The starting design was a helical minibinder of 63 residues, modelled against prefoldin subunit alpha from Euryarchaeota.

Target sequence: MAGEEEAIRRLSSELNYLNEQSKVISNNLSLLSSHRNELALSKITLEGLKGVKQGNEILIPIGAGSFVKGTISDVNTVITTLARDVTIERSIDETITKLDETLKEVEKNLGQNEATLQNISARMNEIEMQAEEILQKKQ

Starting binder: MSEREEKIRKQAKALIRYAKEEKLDPEELQQIKVAVAFLLQAGSSDLSEEVFQELLEELKKLS

Backbone model:
Amino acid sequence: MAGEEEAIRRLSSELNYLNEQSKVISNNLSLLSSHRNELALSKITLEGLKGVKQGNEILIPIGAGSFVKGTISDVNTVITTLARDVTIERSIDETITKLDETLKEVEKNLGQNEATLQNISARMNEIEMQAEEILQKKQ
Amino acid sequence: MSEREEKIRKQAKALIRYAKEEKLDPEELQQIKVAVAFLLQAGSSDLSEEVFQELLEELKKLS
Repeated sequence: MAGEEEAIRRLSSELNYLNEQSKVISNNLSLLSSHRNELALSKITLEGLKGVKQGNEILIPIGAGSFVKGTISDVNTVITTLARDVTIERSIDETITKLDETLKEVEKNLGQNEATLQNISARMNEIEMQAEEILQKKQ
Repeated sequence: MSEREEKIRKQAKALIRYAKEEKLDPEELQQIKVAVAFLLQAGSSDLSEEVFQELLEELKKLS
């Protein structure tokens, strides 16, 4: 009786802990996915701009299905922010390379967090089964 | 899905479909690709991750 109550209490505490860790990991996955999307979109935009020659028109969306025509004053470089209030000019090709490097790191971190979440879920299932077995013996 | 999100999705898909079907020359294709990319950047806060990723993958395929 007392030993079974203590065991259930320990399992419940571990389950609560794992549930909270699961929420933290899920939050990290959401933030990493958003970051991946930003990087991927920036890369595709720069790849699209590489084909734009000086003076060629681009279409800038202004909403409601309308666009204005524009040109890019510098088709070779982008202004990149390194830190708050610190910017540099960098070639489009170098910027794409840097984006690819960061994308690989984000994808690796996504994979690691996904694996951790799977492990947490499996352990939570084990705990629930162990608690259910104890409660059935108590009938 | 929000009404704003659905409008952005439909607009982006229409531009992508047009680019696939009309056999645009390289300059015209470039203009459409950049326009879709800018549309996604301007609308990104209104898009769910799932819709954003769907559109991004379709944009990648235009190359």

The binder's second helix lay across a target helix and the neighboring strands, with Val34 against target Gly48, Leu49 and Ile58, and Phe38 against target Thr45, Ile58, Ile60 and Pro61. Its third helix followed the target helix from Ser33 to Ile44. Every structure and outcome here came from computation, not from laboratory measurement.

The first mutant combined the binder edits p.Gln11Met and p.Leu59Lys. Gln11 had grazed target Gly65, and Leu59 had rested on target Ile44. The pair ranked lower than the start and could not be placed reliably. A charge beside isoleucine may have been costly, but neither edit was isolated.

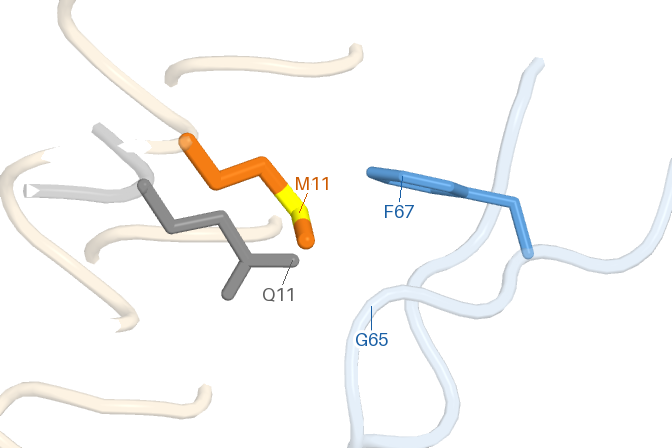
Binder edit p.Gln11Met near target Gly65 and Phe67, with the old side chain gray, the new one orange and target residues blue. Only one of the repeated predictions is pictured each time, with dashes for its possible hydrogen bonds; a bond that most other predictions lack is treated as absent in the text.

Next came p.Gln11Ile, p.Leu39Lys and p.Lys60Arg. Gln11 and Leu39 had brushed target Gly65 and Pro61 respectively, while Lys60 had leaned on target Ile44. Predicted affinity decreased, and no dependable arrangement emerged to show which edit mattered.

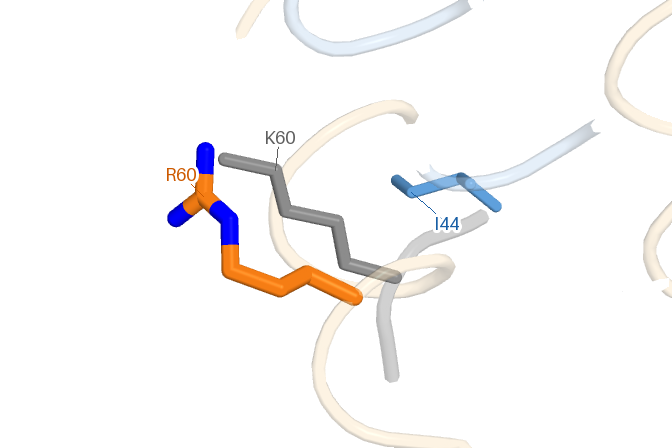
Edit p.Lys60Arg beside target Ile44.

The edit p.Leu39Asn changed only the leucine bordering target Pro61. The calculation disfavored it and left the binder's position uncertain. Asparagine is similar in size but polar, so this site probably preferred a nonpolar side chain.

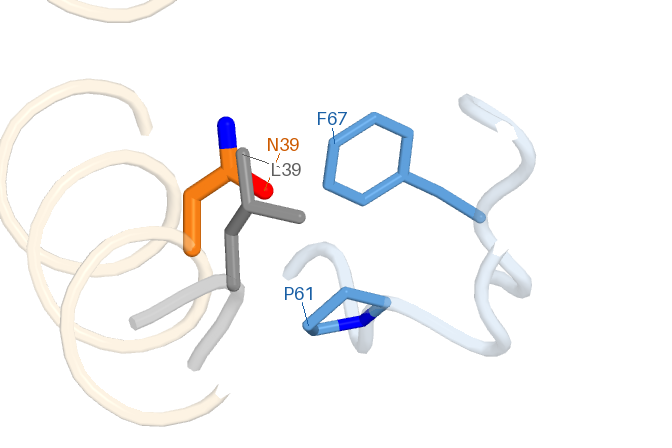
Edit p.Leu39Asn with target Pro61 and Phe67.

The pair p.Glu27Ala and p.Leu39Met replaced residues in light contact with target Asn56 and Pro61. The ranking hardly moved, and the start was retained. Ala27 had no steady partner, while Met39 lay against target Pro61 and Phe67, plausibly preserving leucine's nonpolar role.

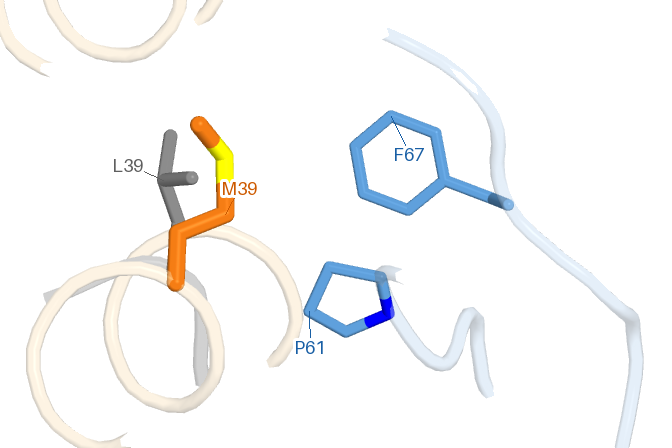
Edit p.Leu39Met with target Pro61 and Phe67.

On the first helix, p.Gln11Lys alone altered the glutamine near target Gly65. This mutant was predicted to bind more weakly and had no settled placement. So faint an original contact offered little explanation.

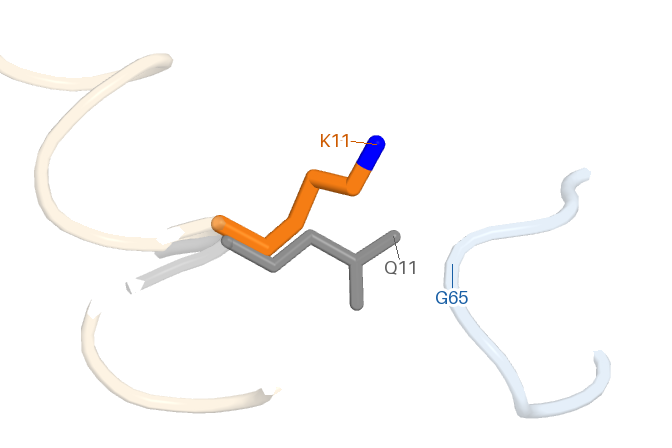
Edit p.Gln11Lys near target Gly65.

Another mutant carried p.Leu15Tyr, p.Leu56Phe and p.Leu59Arg. Leu15 had skimmed target Phe67, Leu56 had met target Leu41 and Ile44, and binder Leu59 had shared that isoleucine. The predicted effect was negative, with no trustworthy model of the complex. Extra bulk or charge may have fitted these nonpolar surfaces poorly.

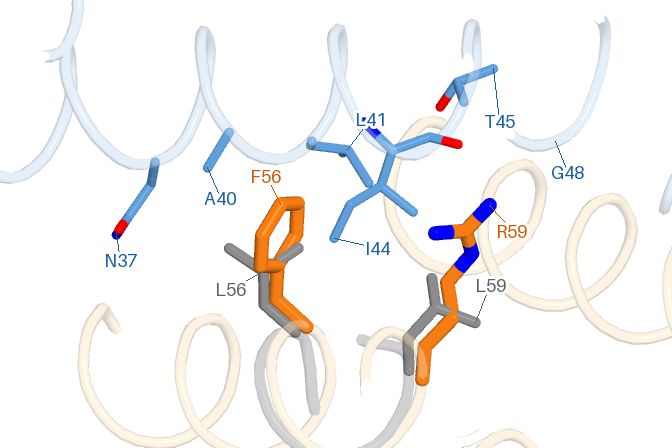
Edits p.Leu56Phe and p.Leu59Arg, laid onto the earlier design's pose, near target Asn37, Leu41 and Ile44.

The edits p.Val34Ile and p.Leu56Val changed the valine on target Gly48, Leu49 and Ile58 and the leucine on target Leu41 and Ile44. Predicted affinity stayed about level, leaving the start as the running best. Ile34 met target Gly48 and Ile58, whereas Val56 only grazed the target helix. Opposing effects could have cancelled.

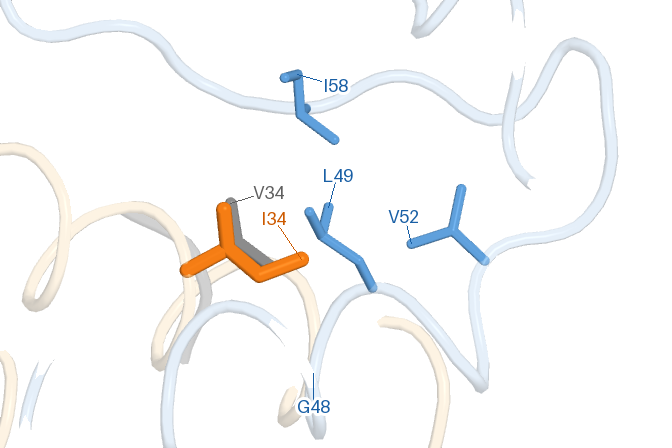
Edit p.Val34Ile among target Gly48, Leu49, Val52 and Ile58.

Two serines came with p.Gln30Ser and p.Ala35Ser. Gln30 had hydrogen-bonded to the backbone of target Gly48 and touched target Gly51 and Val52; Ala35 had scarcely reached target Leu59, Pro61 and Phe67. The mutant ranked far higher and became the running best. Ser30 sat against target Gly51, Ser35 hydrogen-bonded to the backbone of target Leu59, and binder Gln11 gained a hydrogen bond to the backbone of target Gly65. A short hydroxyl side chain can satisfy an exposed strand backbone while letting a helix lie close, which may explain the gain, though neither serine was tested alone.

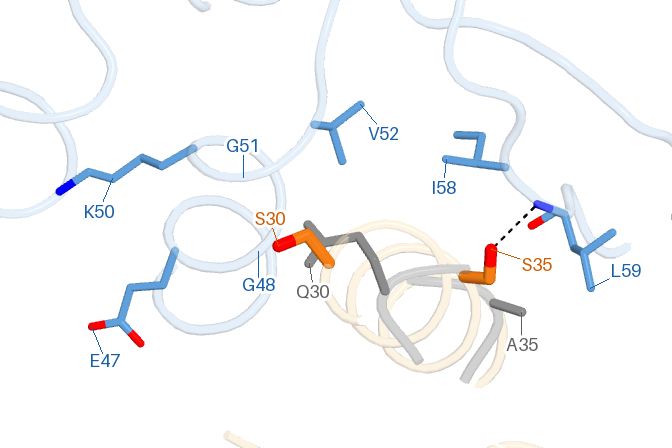
Edits p.Gln30Ser and p.Ala35Ser with target Gly48, Gly51, Val52 and Leu59.

On that background, p.Glu27Tyr replaced a glutamate that touched target Lys53 and hydrogen-bonded to target Asn56. Predicted affinity decreased sharply, and no reliable placement was found. Since alanine had been tolerated in an earlier pair, the ring's bulk may have mattered alongside the lost charge.

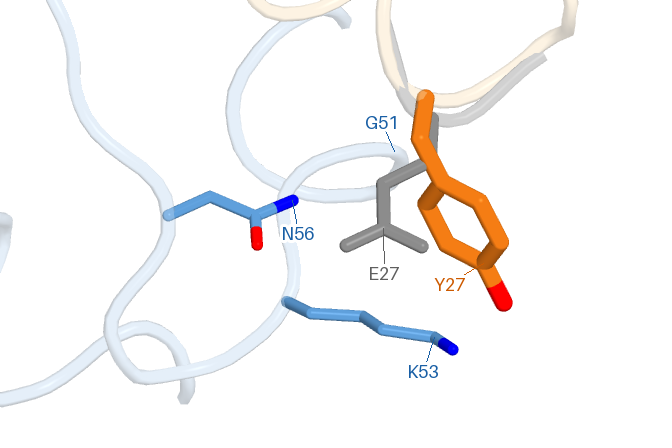
Edit p.Glu27Tyr near target Gly51, Lys53 and Asn56.

Then p.Leu15Met, p.Gln31Ala and p.Phe38Leu arrived together. Leu15 had brushed target Leu59, Gln31 had hydrogen-bonded to the backbone of target Glu57, and Phe38 had contacted target Thr45, Ile58, Pro61 and Ile72. The calculation favored this mutant, and all three edits were carried forward. Met15 and Ala31 made only glancing contacts, and Leu38 kept just target Pro61. These sparser contacts did not explain the improvement.

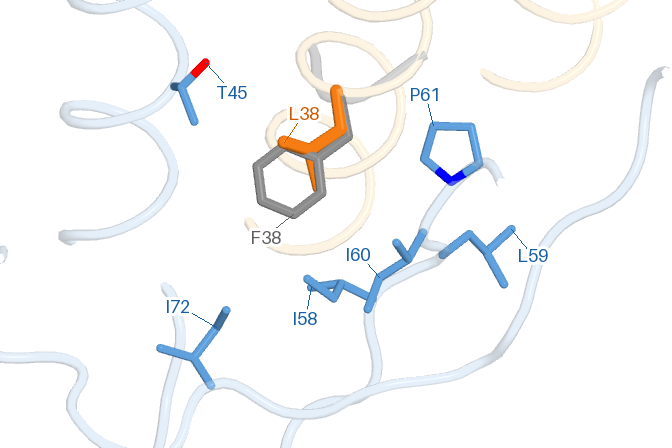
Edit p.Phe38Leu with target Thr45, Ile58, Pro61 and Ile72.

The following mutant held p.Lys7Arg, p.Ala31Leu and p.Leu39Phe. Lys7 had lacked a steady partner, Ala31 had skirted target Val52 and Asn56 through Ile58, and Leu39 had rested on target Phe67. It ranked far lower than the running best. Leu31 pressed on target Val52 and Asn56 and binder Phe39 stayed on target Phe67, but binder Gln11 lost its hydrogen bond. The larger side chains perhaps nudged the binder out of position.

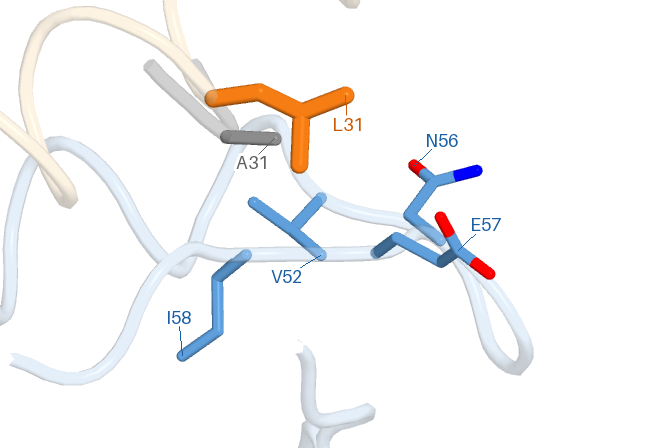
Edit p.Ala31Leu near target Val52, Asn56, Glu57 and Ile58.

The edits p.Ala37Gln, p.Glu49Thr and p.Gln53His all faced the target helix. Ala37 had sat on target Thr45, Glu49 had formed a salt bridge with target Arg36, and both Glu49 and Gln53 had hydrogen-bonded to target Asn37. This mutant was predicted to bind much more weakly, and its position was unresolved. Crowding at target Thr45 or disruption of the polar contacts could each have contributed.

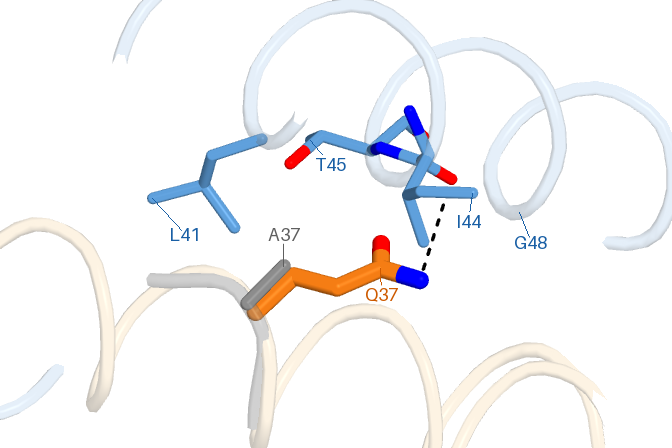
Edit p.Ala37Gln with target Leu41, Ile44, Thr45 and Gly48.

The edit p.Leu39Asn returned, this time replacing a leucine seated on target Phe67. The predicted effect was strongly negative. Asn39 still reached the ring, suggesting that proximity was not enough and that an amide poorly replaced a hydrocarbon there.

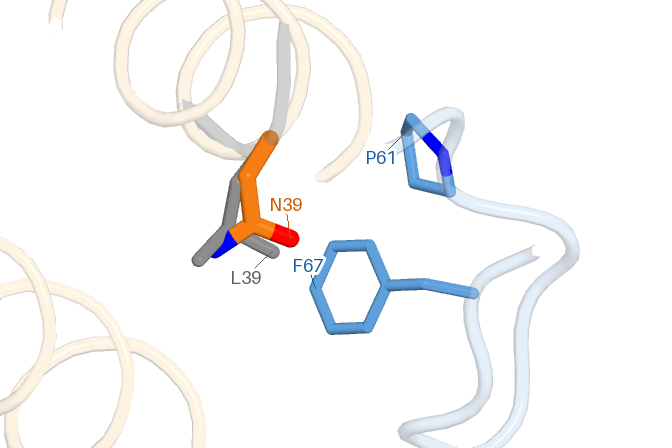
Edit p.Leu39Asn beside target Pro61 and Phe67.

On its own, p.Val34Ile added one carbon to the valine lying on target Gly48, Leu49 and Ile58. Predicted affinity increased, making this the running best. Ile34 kept those partners and also reached target Thr45 and Val52, probably filling the largely nonpolar patch more completely. Its earlier neutral showing may have reflected the accompanying p.Leu56Val or the different background.

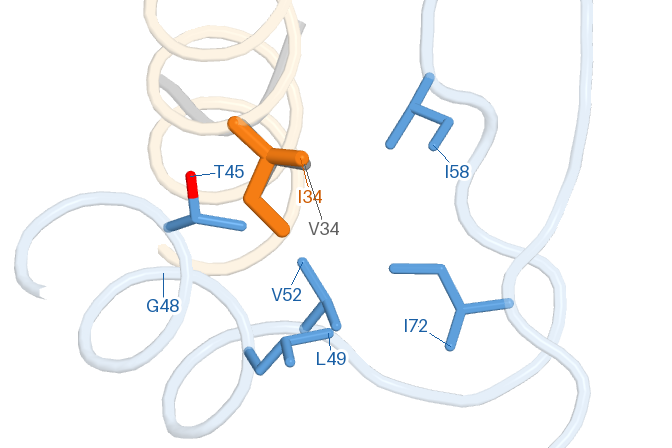
Edit p.Val34Ile among target Thr45, Gly48, Leu49, Val52 and Ile58.

Near the binder's C terminus, p.Lys61Ala replaced a lysine with no lasting target contact. The ranking was essentially unchanged, and the edit was not kept. Ala61 found no partner either, as expected for a position outside the interface.

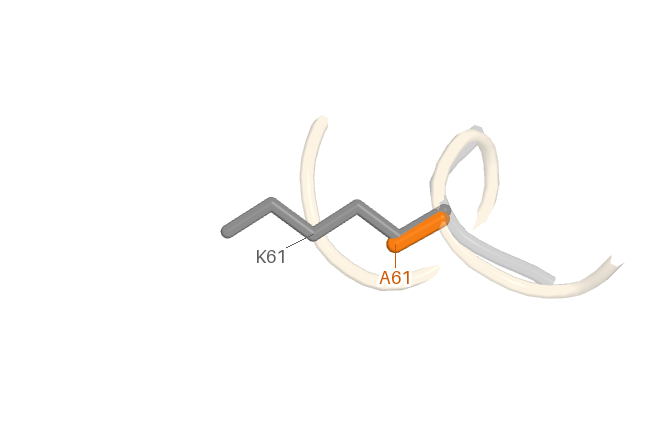
Edit p.Lys61Ala, with no target residue close enough to be drawn.

With p.Ala42Gln, a longer side chain took the place of an alanine on target Pro61. The predicted effect was neutral, so alanine stayed. Gln42 held the contact and added a hydrogen bond to the proline's backbone, a gain perhaps offset by the cost of fixing a flexible side chain and stripping it of water.

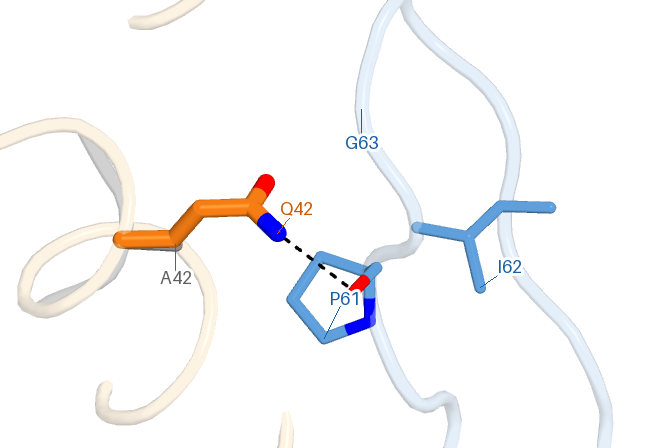
Edit p.Ala42Gln near target Pro61, Ile62 and Gly63.

A further mutant joined p.Ile34Leu, p.Gln53Leu and p.Lys60Met. Ile34 had occupied the patch around target Leu49, Gln53 had hydrogen-bonded to target Asn37, and Lys60 had just reached target Ile44. The combination was disfavored by the calculation. Leu34 exchanged target Val52 for Ile72, Leu53 touched target Asn37 without a hydrogen bond, and Met60 lay on target Ile44. The altered branching at position 34 or the lost hydrogen bond may have been responsible.

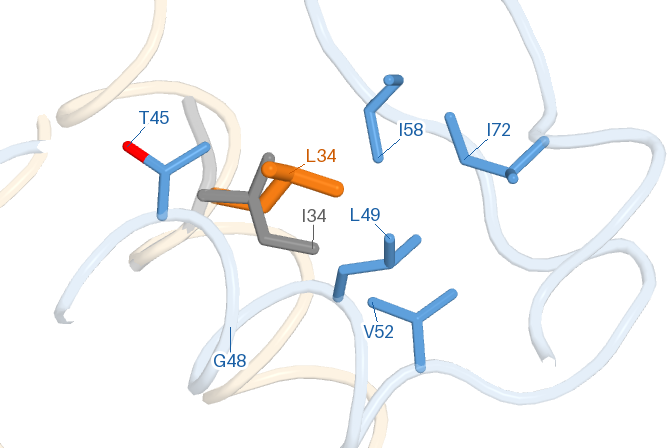
Edit p.Ile34Leu among target Thr45, Leu49, Val52, Ile58 and Ile72.

The pair p.Ser30Tyr and p.Ser35Tyr replaced the serine against target Gly48 and Gly51 and the serine hydrogen-bonded to the backbone of target Leu59. It ranked far lower and yielded no credible complex. Aromatic rings probably lacked room where the binder ran so close to the target backbone.

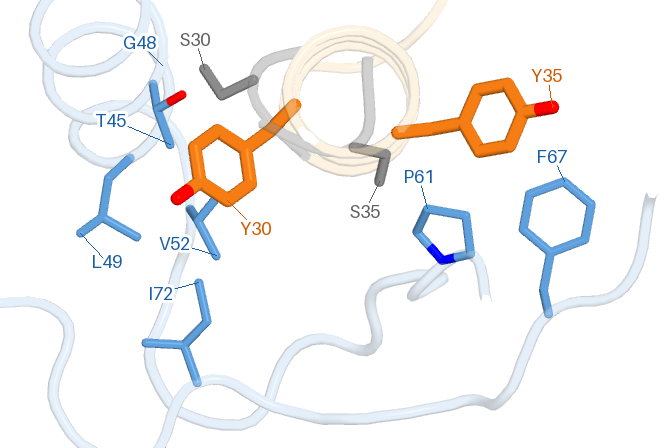
Edits p.Ser30Tyr and p.Ser35Tyr with target Gly48, Val52, Pro61 and Phe67.

The edits p.Gln11His, p.Ile34Gln and p.Glu49Tyr spanned all three helices. Gln11 had hydrogen-bonded to the backbone of target Gly65, Ile34 had nestled among target Leu49, Val52 and Ile58, and Glu49 had paired with target Arg36 and Asn37. Predicted affinity decreased greatly. The binder was modelled elsewhere, with His11 at target Asn27 and Asn28, Gln34 grazing target Glu105, Asn109 and Gln112, and Tyr49 on target Ala83 and Val86. Changing three contact points at once likely undid the original fit.

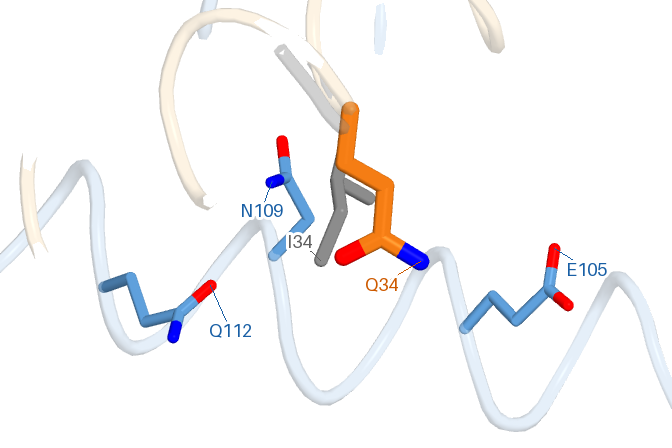
Edit p.Ile34Gln, with the old binder laid onto the new pose, near target Glu105, Asn109 and Gln112.

The best design overall carried p.Leu15Met, p.Gln30Ser, p.Gln31Ala, p.Val34Ile, p.Ala35Ser and p.Phe38Leu. It ranked far higher than the start, and its interface was predicted with confidence.

Final binder: MSEREEKIRKQAKAMIRYAKEEKLDPEELSAIKISVALLLQAGSSDLSEEVFQELLEELKKLS

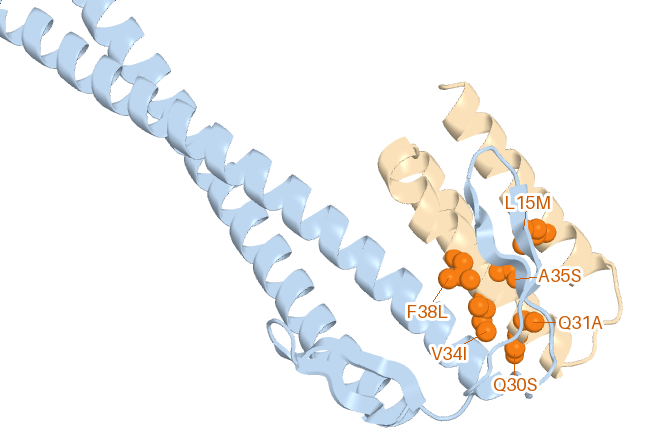
The final complex, with the target pale blue, the binder pale orange and the side chains that differ from the start as orange spheres.

The predictions favored a binder whose second helix lay close across the target's helix and strands. That meant isoleucine at position 34 on the patch around target Leu49, Val52 and Ile58, with serines at 30 and 35, the latter hydrogen-bonded to the backbone of target Leu59. Position 39 suited leucine beside target Phe67 and tolerated methionine in an early pair, while Met15, Ala31 and Leu38 were favored as a set.

Around this center, the favored design kept polar partners: binder Gln11 for the backbone of target Gly65, Glu27 for target Lys53, and Glu49 and Gln53 for the region of target Arg36 and Asn37. Nonpolar binder Phe52 and Leu59 covered target Leu41 and Ile44. The clearest things to avoid, each disfavored on its own, were asparagine at 39, lysine at 11 and tyrosine at 27. Bulk at 30, 31, 35 or 37 and positive charge at binder position 59 also accompanied weaker predicted binding, though only in combination with other edits.